The target is a conserved region of peptidase S26 from Alphaproteobacteria: MKIFPLMFLSCGALASTSFVHREPLVVWNASASVPIGLYAVQPIGDLAVTDLVVARPPAPLADWLTERHYLPKGAPLIKRVAALPGQKICRDGLAVSVDGIVMTQAREQDHADRPLPVWSGCFVLLPGEAFLLNWNEAASLDGRYFGAFPIEGVVGRAAPLWTREDD

The starting binder is a nanobody: EVQLVESGGGVVQPGGSLRLSCAASGFDFGLLNMYWYRQAAGIERELIASIKGSDDIKYVDSVKGRFTISRDNSENTMYLQMNSLRAEDTGLYYCAARFFGRWGENPYWGQGTLVTVSS

Predicted starting complex, target first:
């Protein structure tokens, strides 16, 4: 018997949908940039550096990620807040810094040998912006390629419910 | 750095049509917010249409229903289909682009393409 047998589980990331009349309560993270697993979405209060957030990408980024199969259509991102308004973000070559402190390195290509976006120079985050960066994950697709992220796209704070932390 | 090259301008009679193109290079095209501006003689440039991503499209009232903005990310090109052209549509048409993640940065500009609507 095989009525609806396979399919099913990848929809954790899509649980960001608003059918629950508010923000989604739970999301599944299949991305390697944070521990794979199930996360609760908690209400947004004041954001702080190091917060782990669930964020809906703006339209250009959402399309870009979907076209390259990094993210299913409509799925949110789970990333850390690395900087908030008033802080200075720079990229010099591959080096990405916040307030003059190098946080991580960008890559030139992804795992499929496709070029990754390159920006350079410095800017100060404005009100309504955040810098999202999983600085401990070299393969993360985040602000090192995409720059500032609109805070209005932040759905909530991600809290692990169950994760596959070990290897 | 982004480079933008407009083409498709020319002379057309009132009621005619033109299709402008803006070819982009030097950045991932899909991450650019793209814009059309026009400048009549002695007037400041005015934004007339914008396209963000594939579906976030806006027009100023003076061109709604006559102009259609579109983009083809596989060809790194944005278009402006201009129909029912009027004399007041005469001017230099510029494409502009802005990386969505760099608030406060000036847009990148093309050099412009001239559209003349005259009998």
């Amino acid at each position: 018997m095989k009525i609806f047998p396979l399919m099913f589980l990848s929809c954790g990331a899509l649980a960001s949908t608003s059918f629950v009349h508010r923000e989604p309560l739970v999301v599944w993270n299949a991305s390697a940039s944070v521990p794979i697993g199930l996360y609760a979405v908690q209400p947004i209060g004041d954001l702080a550096v190091t917060d782990l957030v669930v964020a809906r990408p703006p339209a250009p980024l959402a399309d870009w990620l979907t076209e390259r199969h990094y993210l299913p259509k409509g799925a949110p991102l789970i990333k850390r807040v690395a900087a908030l308004p008033g802080q200075k973000i720079c990229r010099d070559g591959l080096a990405v810094s916040v307030d003059g402190i190098v946080m991580t390195q960008a890559r030139e290509q992804d795992h499929a040998d496709r070029p990754l976006p390159v920006w350079s120079g410095c800017f100060v985050l404005l009100p309504g912006e955040a810098f999202l960066l999983n600085w401990n994950e070299a393969a993360s697709l985040d602000g090192r390629y995409f720059g500032a992220f609109p805070i209005e796209g932040v759905v909530g704070r991600a809290a692990p419910l169950w994760t596959r932390e070990d290897d | 750095e982004v480079q933008l090259v407009e083409s498709g301008g020319g002379v057309v009679q009132p009621g005619g049509s033109l299709r402008l193109s803006c070819a982009a290079s030097g950045f991932d095209f899909g991450l650019l917010n793209m814009y059309w501006y026009r400048q009549a003689a002695g007037i400041e440039r005015e934004l007339i249409a914008s396209i963000k991503g594939s579906d976030d499209i806006k027009y100023v009232d003076s061109v709604k229903g006559r102009f259609t903005i579109s983009r083809d990310n596989s060809e790194n090109t944005m278009y402006l289909q201009m129909n029912s052209l009027r004399a007041e549509d005469t001017g230099l048409y510029y494409c502009a682009a802005r990386f969505f993640g760099r608030w406060g940065e000036n847009p990148y500009w093309g050099q412009g393409t001239l559209v003349t609507v005259s009998s």

The site combines the target's helical residues P60, L61, D63, W64, R68 and F146 with loop residues such as P58, P117 and A148. All three binding loops of the nanobody, CDR1 to CDR3, reach it. Numbering runs sequentially along each chain and follows no antibody scheme.

Every structure and outcome here is a computational prediction, not a measurement. Each variant makes one change to the template, meaning the best design so far.

## Variant 1: D28Y

Problem: How does D28Y in CDR1 alter recognition of the target?

Solution: Predicted recognition worsens. The binder's D28 forms a salt bridge with target R68, and both packs against and hydrogen-bonds to target W64. The tyrosine variant cannot be placed reliably, perhaps because it lacks the negative charge.

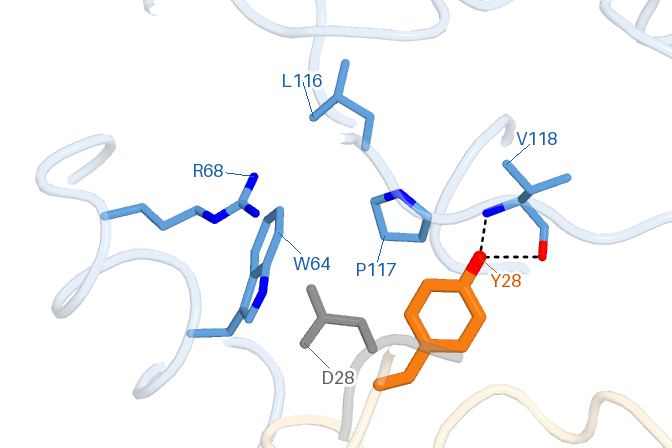
D28Y, with the old side chain gray, the new one orange, and target residues including W64 and R68 blue. The close-ups each come from a single predicted structure, whose polar contacts are dashed; the text goes by what most predictions agree on, which may be fewer bonds.

## Variant 2: G101V

Problem: Will the target be bound less tightly after G101V in CDR3?

Solution: Yes, less tightly, by prediction. G101 makes a backbone-to-backbone hydrogen bond with target A148. With valine the pose is uncertain; a branched side chain may obstruct that close approach.

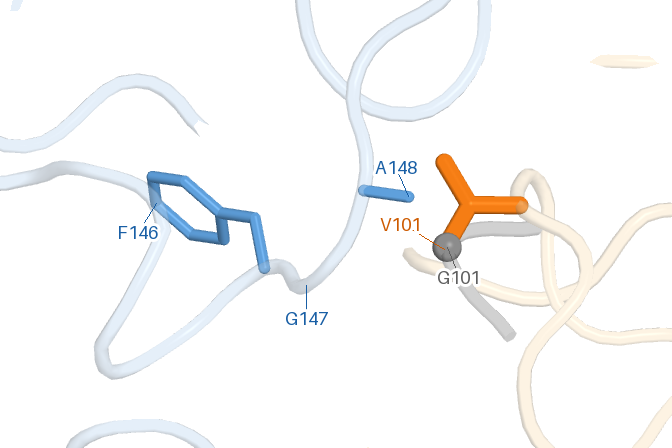
G101V beside target F146, G147 and A148.

## Variant 3: D28P

Problem: For binding, is D28P an improvement or a regression over the template?

Solution: A predicted regression, with no dependable pose. Proline cannot replace aspartate's salt bridge to target R68, and its ring may also constrain CDR1.

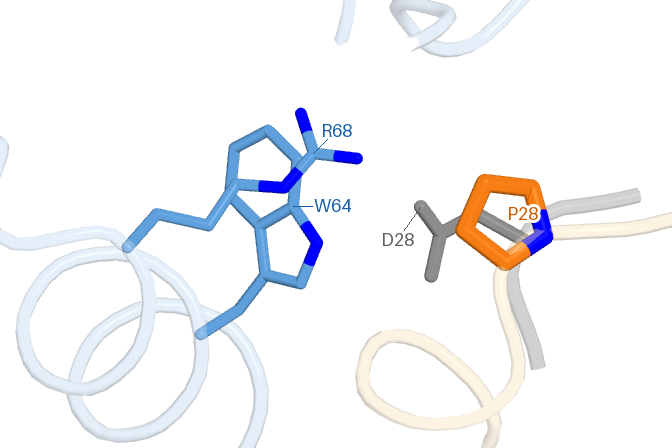
D28P beside target W64 and R68.

## Variant 4: D28L

Problem: Is D28L worth making?

Solution: Probably not; binding is predicted to fall. Leucine is close to aspartate in shape and could in principle rest against target W64, yet no clear pose emerges. This points to the missing charge opposite R68.

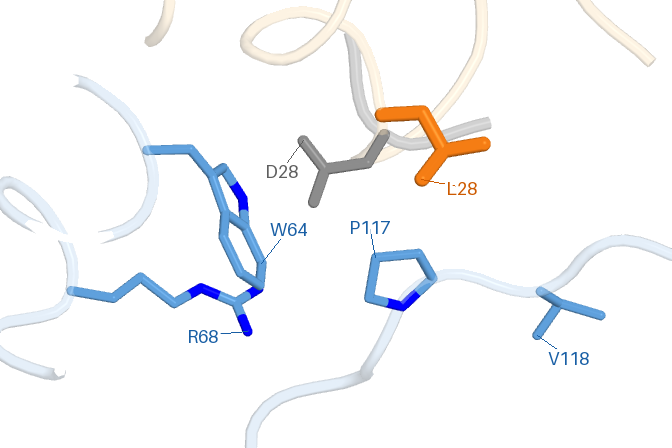
D28L near target W64, R68, P117 and V118.

## Variant 5: D28E

Problem: Is D28E harmful or helpful?

Solution: Helpful, the model suggests. Glutamate keeps the salt bridge to target R68 and the packing against W64, though the hydrogen bond to W64 is absent here. Its extra methylene may position the charge more comfortably. E28 joins the template.

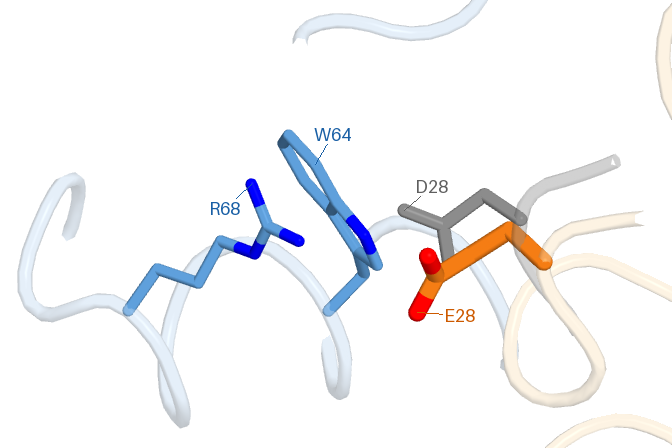
D28E with target W64 and R68.

## Variant 6: G53W

Problem: How does G53W in CDR2 affect recognition?

Solution: Predicted recognition worsens sharply. G53 only grazes target A59, P60 and D63, and the tryptophan variant has no trustworthy pose. There is probably too little room for a large ring.

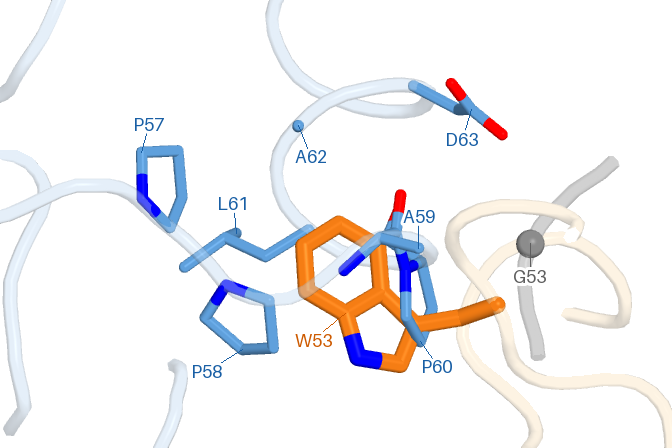
G53W overlaid on the template's pose, near target A59, P60 and D63.

## Variant 7: L31M

Problem: Will the target be held less tightly after L31M in CDR1?

Solution: Yes, far less tightly, according to the model. L31 sits against a hydrophobic patch formed by target L61, W64 and P117. Methionine is also hydrophobic but leaves the pose unresolved, suggesting that leucine's shape matters.

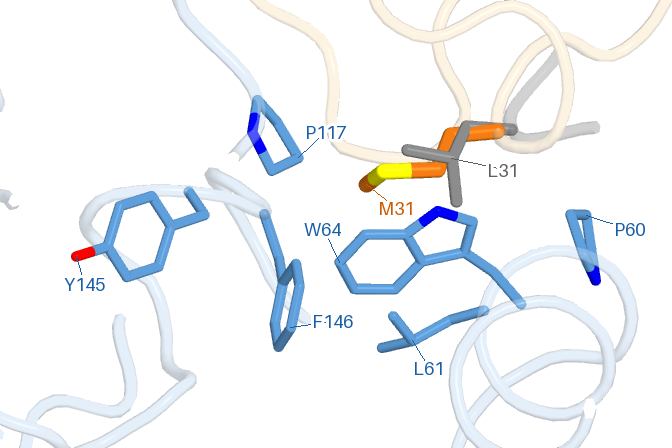
L31M among target L61, W64, P117 and F146.

## Variant 8: E28R

Problem: Is E28R an improvement or a regression?

Solution: A large regression in predicted binding. E28 pairs with target R68 and leans on W64. Arginine gives no reliable pose, plausibly because two positive charges would now face each other.

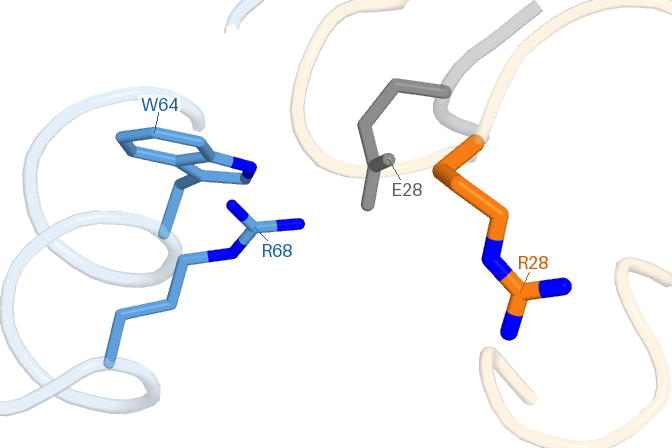
E28R overlaid on the template's pose, beside target W64 and R68.

## Variant 9: G101A

Problem: Consider G101A for the binder. Is it worth it?

Solution: Probably not; a steep fall in binding is predicted. Even a methyl group leaves the pose in doubt. As with valine, the backbone bond to target A148 may depend on glycine's small size or unusual backbone angles.

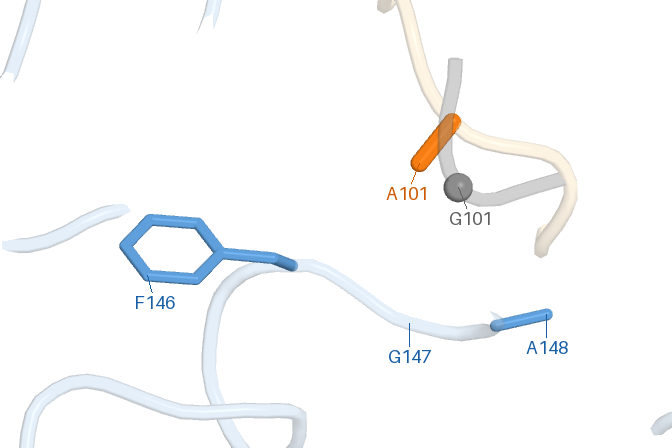
G101A beside target F146, G147 and A148.

## Variant 10: L31Y

Problem: Is L31Y harmful or helpful?

Solution: Very harmful, by prediction. Leucine's fit against target L61, W64 and P117 gives way to an uncertain pose. Tyrosine's ring and hydroxyl may be too bulky and polar for this patch.

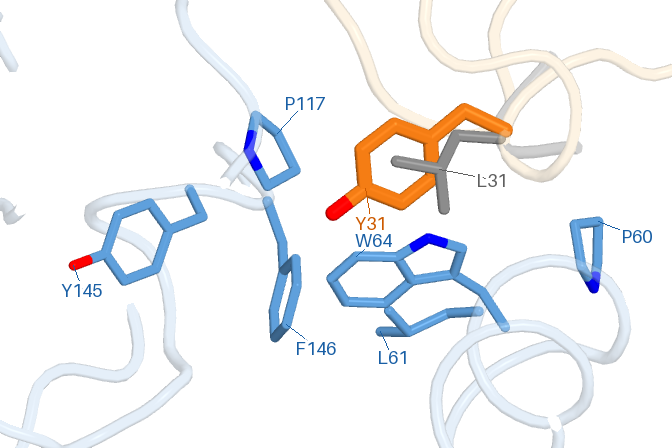
L31Y among target L61, W64, P117 and F146.

## Variant 11: F27P

Problem: How does F27P in CDR1 alter recognition?

Solution: Predicted recognition is essentially unchanged. F27 merely brushes target V118, and proline makes no lasting contact. Elsewhere, binder E28 shifts its packing from target W64 to P117, binder K52 and W103 pick up target P60 and P117 respectively, and binder F99 leaves target F146. These shifts may cancel out. The template keeps F27.

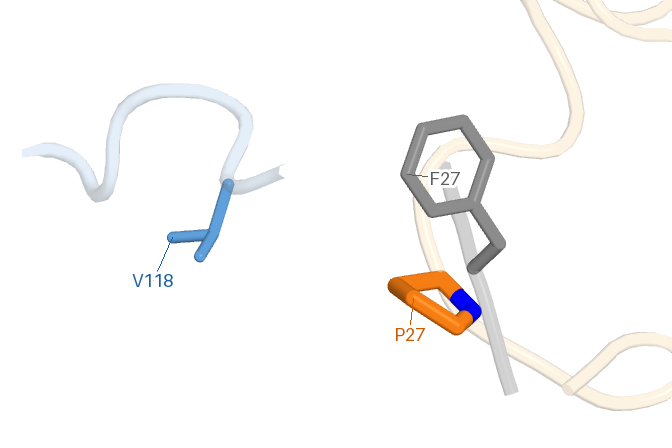
F27P beside target V118.

## Variant 12: L31I

Problem: Will the target be bound less tightly after L31I?

Solution: Yes, much weaker binding is expected, and the binder cannot be placed with confidence. Isoleucine differs only in where it branches. Taken with methionine and tyrosine, this suggests that target L61, W64 and P117 select for leucine's exact contour.

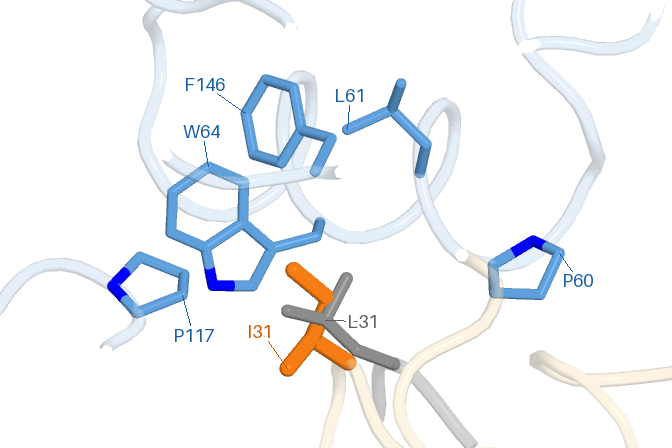
L31I among target L61, W64, P117 and F146.

## Variant 13: R102T

Problem: Is R102T in CDR3 an improvement or a regression?

Solution: A computed regression. R102 lies against target L126 and E129, forming a salt bridge with the latter. Threonine still touches E129 and hydrogen-bonds to it, but loses the charge pair and L126. Binder E28 and W103 gain contact with target P117 and G147 respectively, while binder F99 loses target F146 and G101 loses its backbone bond to A148. The losses seem to outweigh the gains.

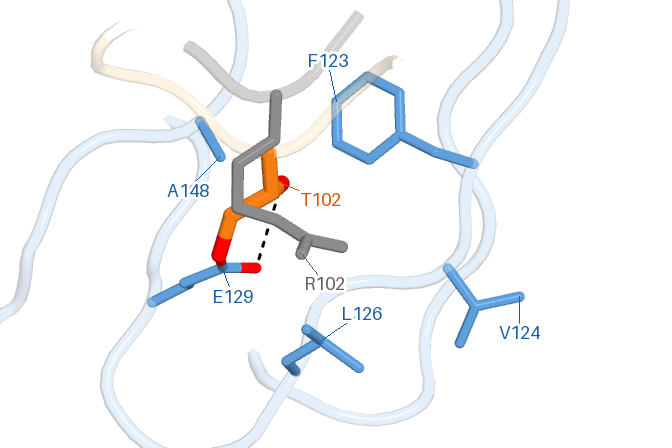
R102T near target F123, L126 and E129.

## Variant 14: F100R

Problem: Would F100R in CDR3 be worthwhile?

Solution: Probably not; binding is predicted to drop heavily. F100 covers target P58, P60, L61 and F146. Arginine yields no convincing pose, likely because a charged group suits this nonpolar surface poorly.

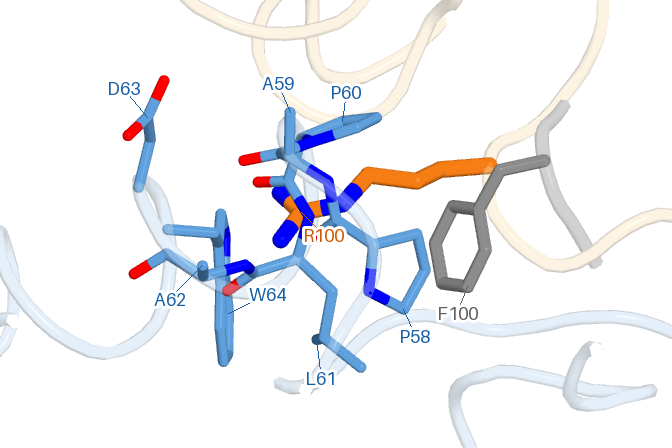
F100R overlaid on the template's pose, near target P58, P60 and L61.

## Variant 15: N33Y

Problem: Is N33Y in CDR1 harmful or helpful?

Solution: Very helpful, the model indicates. N33 hardly reaches target P60, whereas tyrosine packs against it; aromatic rings often pair well with proline. Binder F27 and E28 also gain packing against target W119 and P117 respectively, and framework N73 hydrogen-bonds to target E67, so the benefit may extend across the interface. Y33 joins the template.

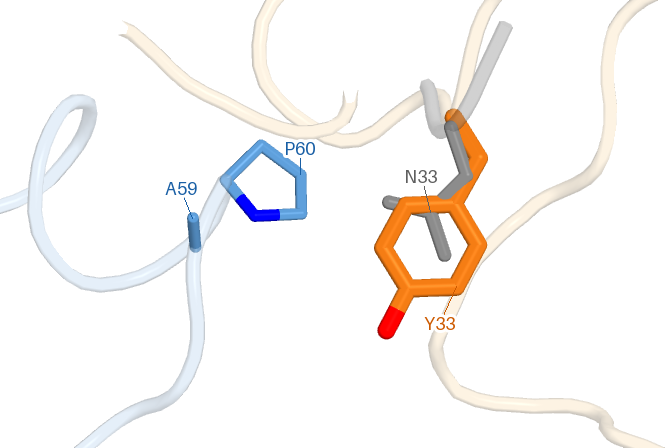
N33Y beside target A59 and P60.

## Variant 16: F99R

Problem: How does F99R in CDR3 alter recognition?

Solution: Predicted recognition improves. F99 rests against target W119, F146 and G147, while arginine only skims W119, so its own contacts do not explain the gain. Binder W103 now packs against target A148 and F149, which may contribute, although binder F27 loses W119. R99 is carried forward.

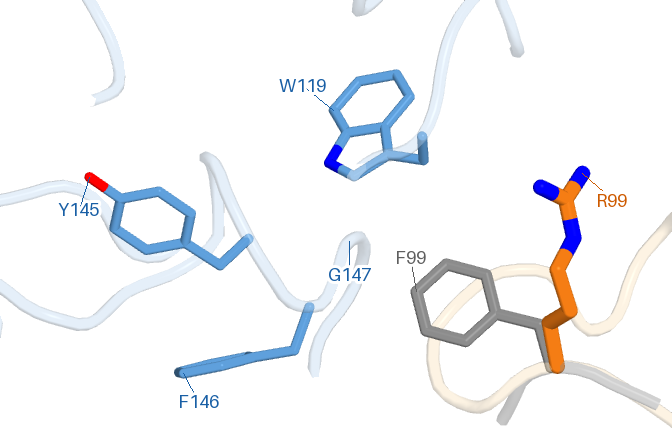
F99R near target W119, F146 and G147.

## The resulting design

The best design carries D28E, N33Y and F99R, and is predicted to bind far better than the start, with a confidently modelled interface: EVQLVESGGGVVQPGGSLRLSCAASGFEFGLLYMYWYRQAAGIERELIASIKGSDDIKYVDSVKGRFTISRDNSENTMYLQMNSLRAEDTGLYYCAARRFGRWGENPYWGQGTLVTVSS

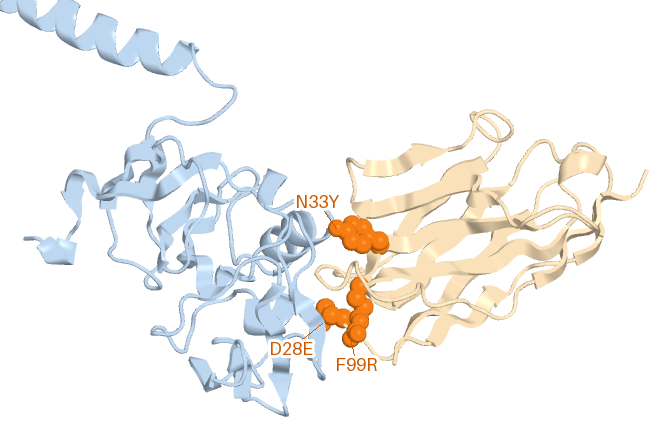
The whole complex, with the target pale blue, the binder pale orange, and side chains that differ from the start as orange spheres.

## What this target wants

In CDR1, the predictions favor an acid at binder position 28, preferably glutamate, opposite target R68. They also favor leucine at 31 against target L61, W64 and P117, and tyrosine at 33 against target P60.

In CDR3, they favor phenylalanine at 100 on the nonpolar surface around target P60, and glycine at 101 for the backbone bond to target A148. Arginine is preferred to phenylalanine at 99 and to threonine at 102, although R102 ends up against target F123, with binder W103 covering target E129, A148, F149 and P150.

Proline at binder position 27 makes little predicted difference. The predictions argue against a neutral or positive residue at 28, even conservative replacements at 31, a bulky ring at 53, a positive charge at 100, and adding a side chain at 101.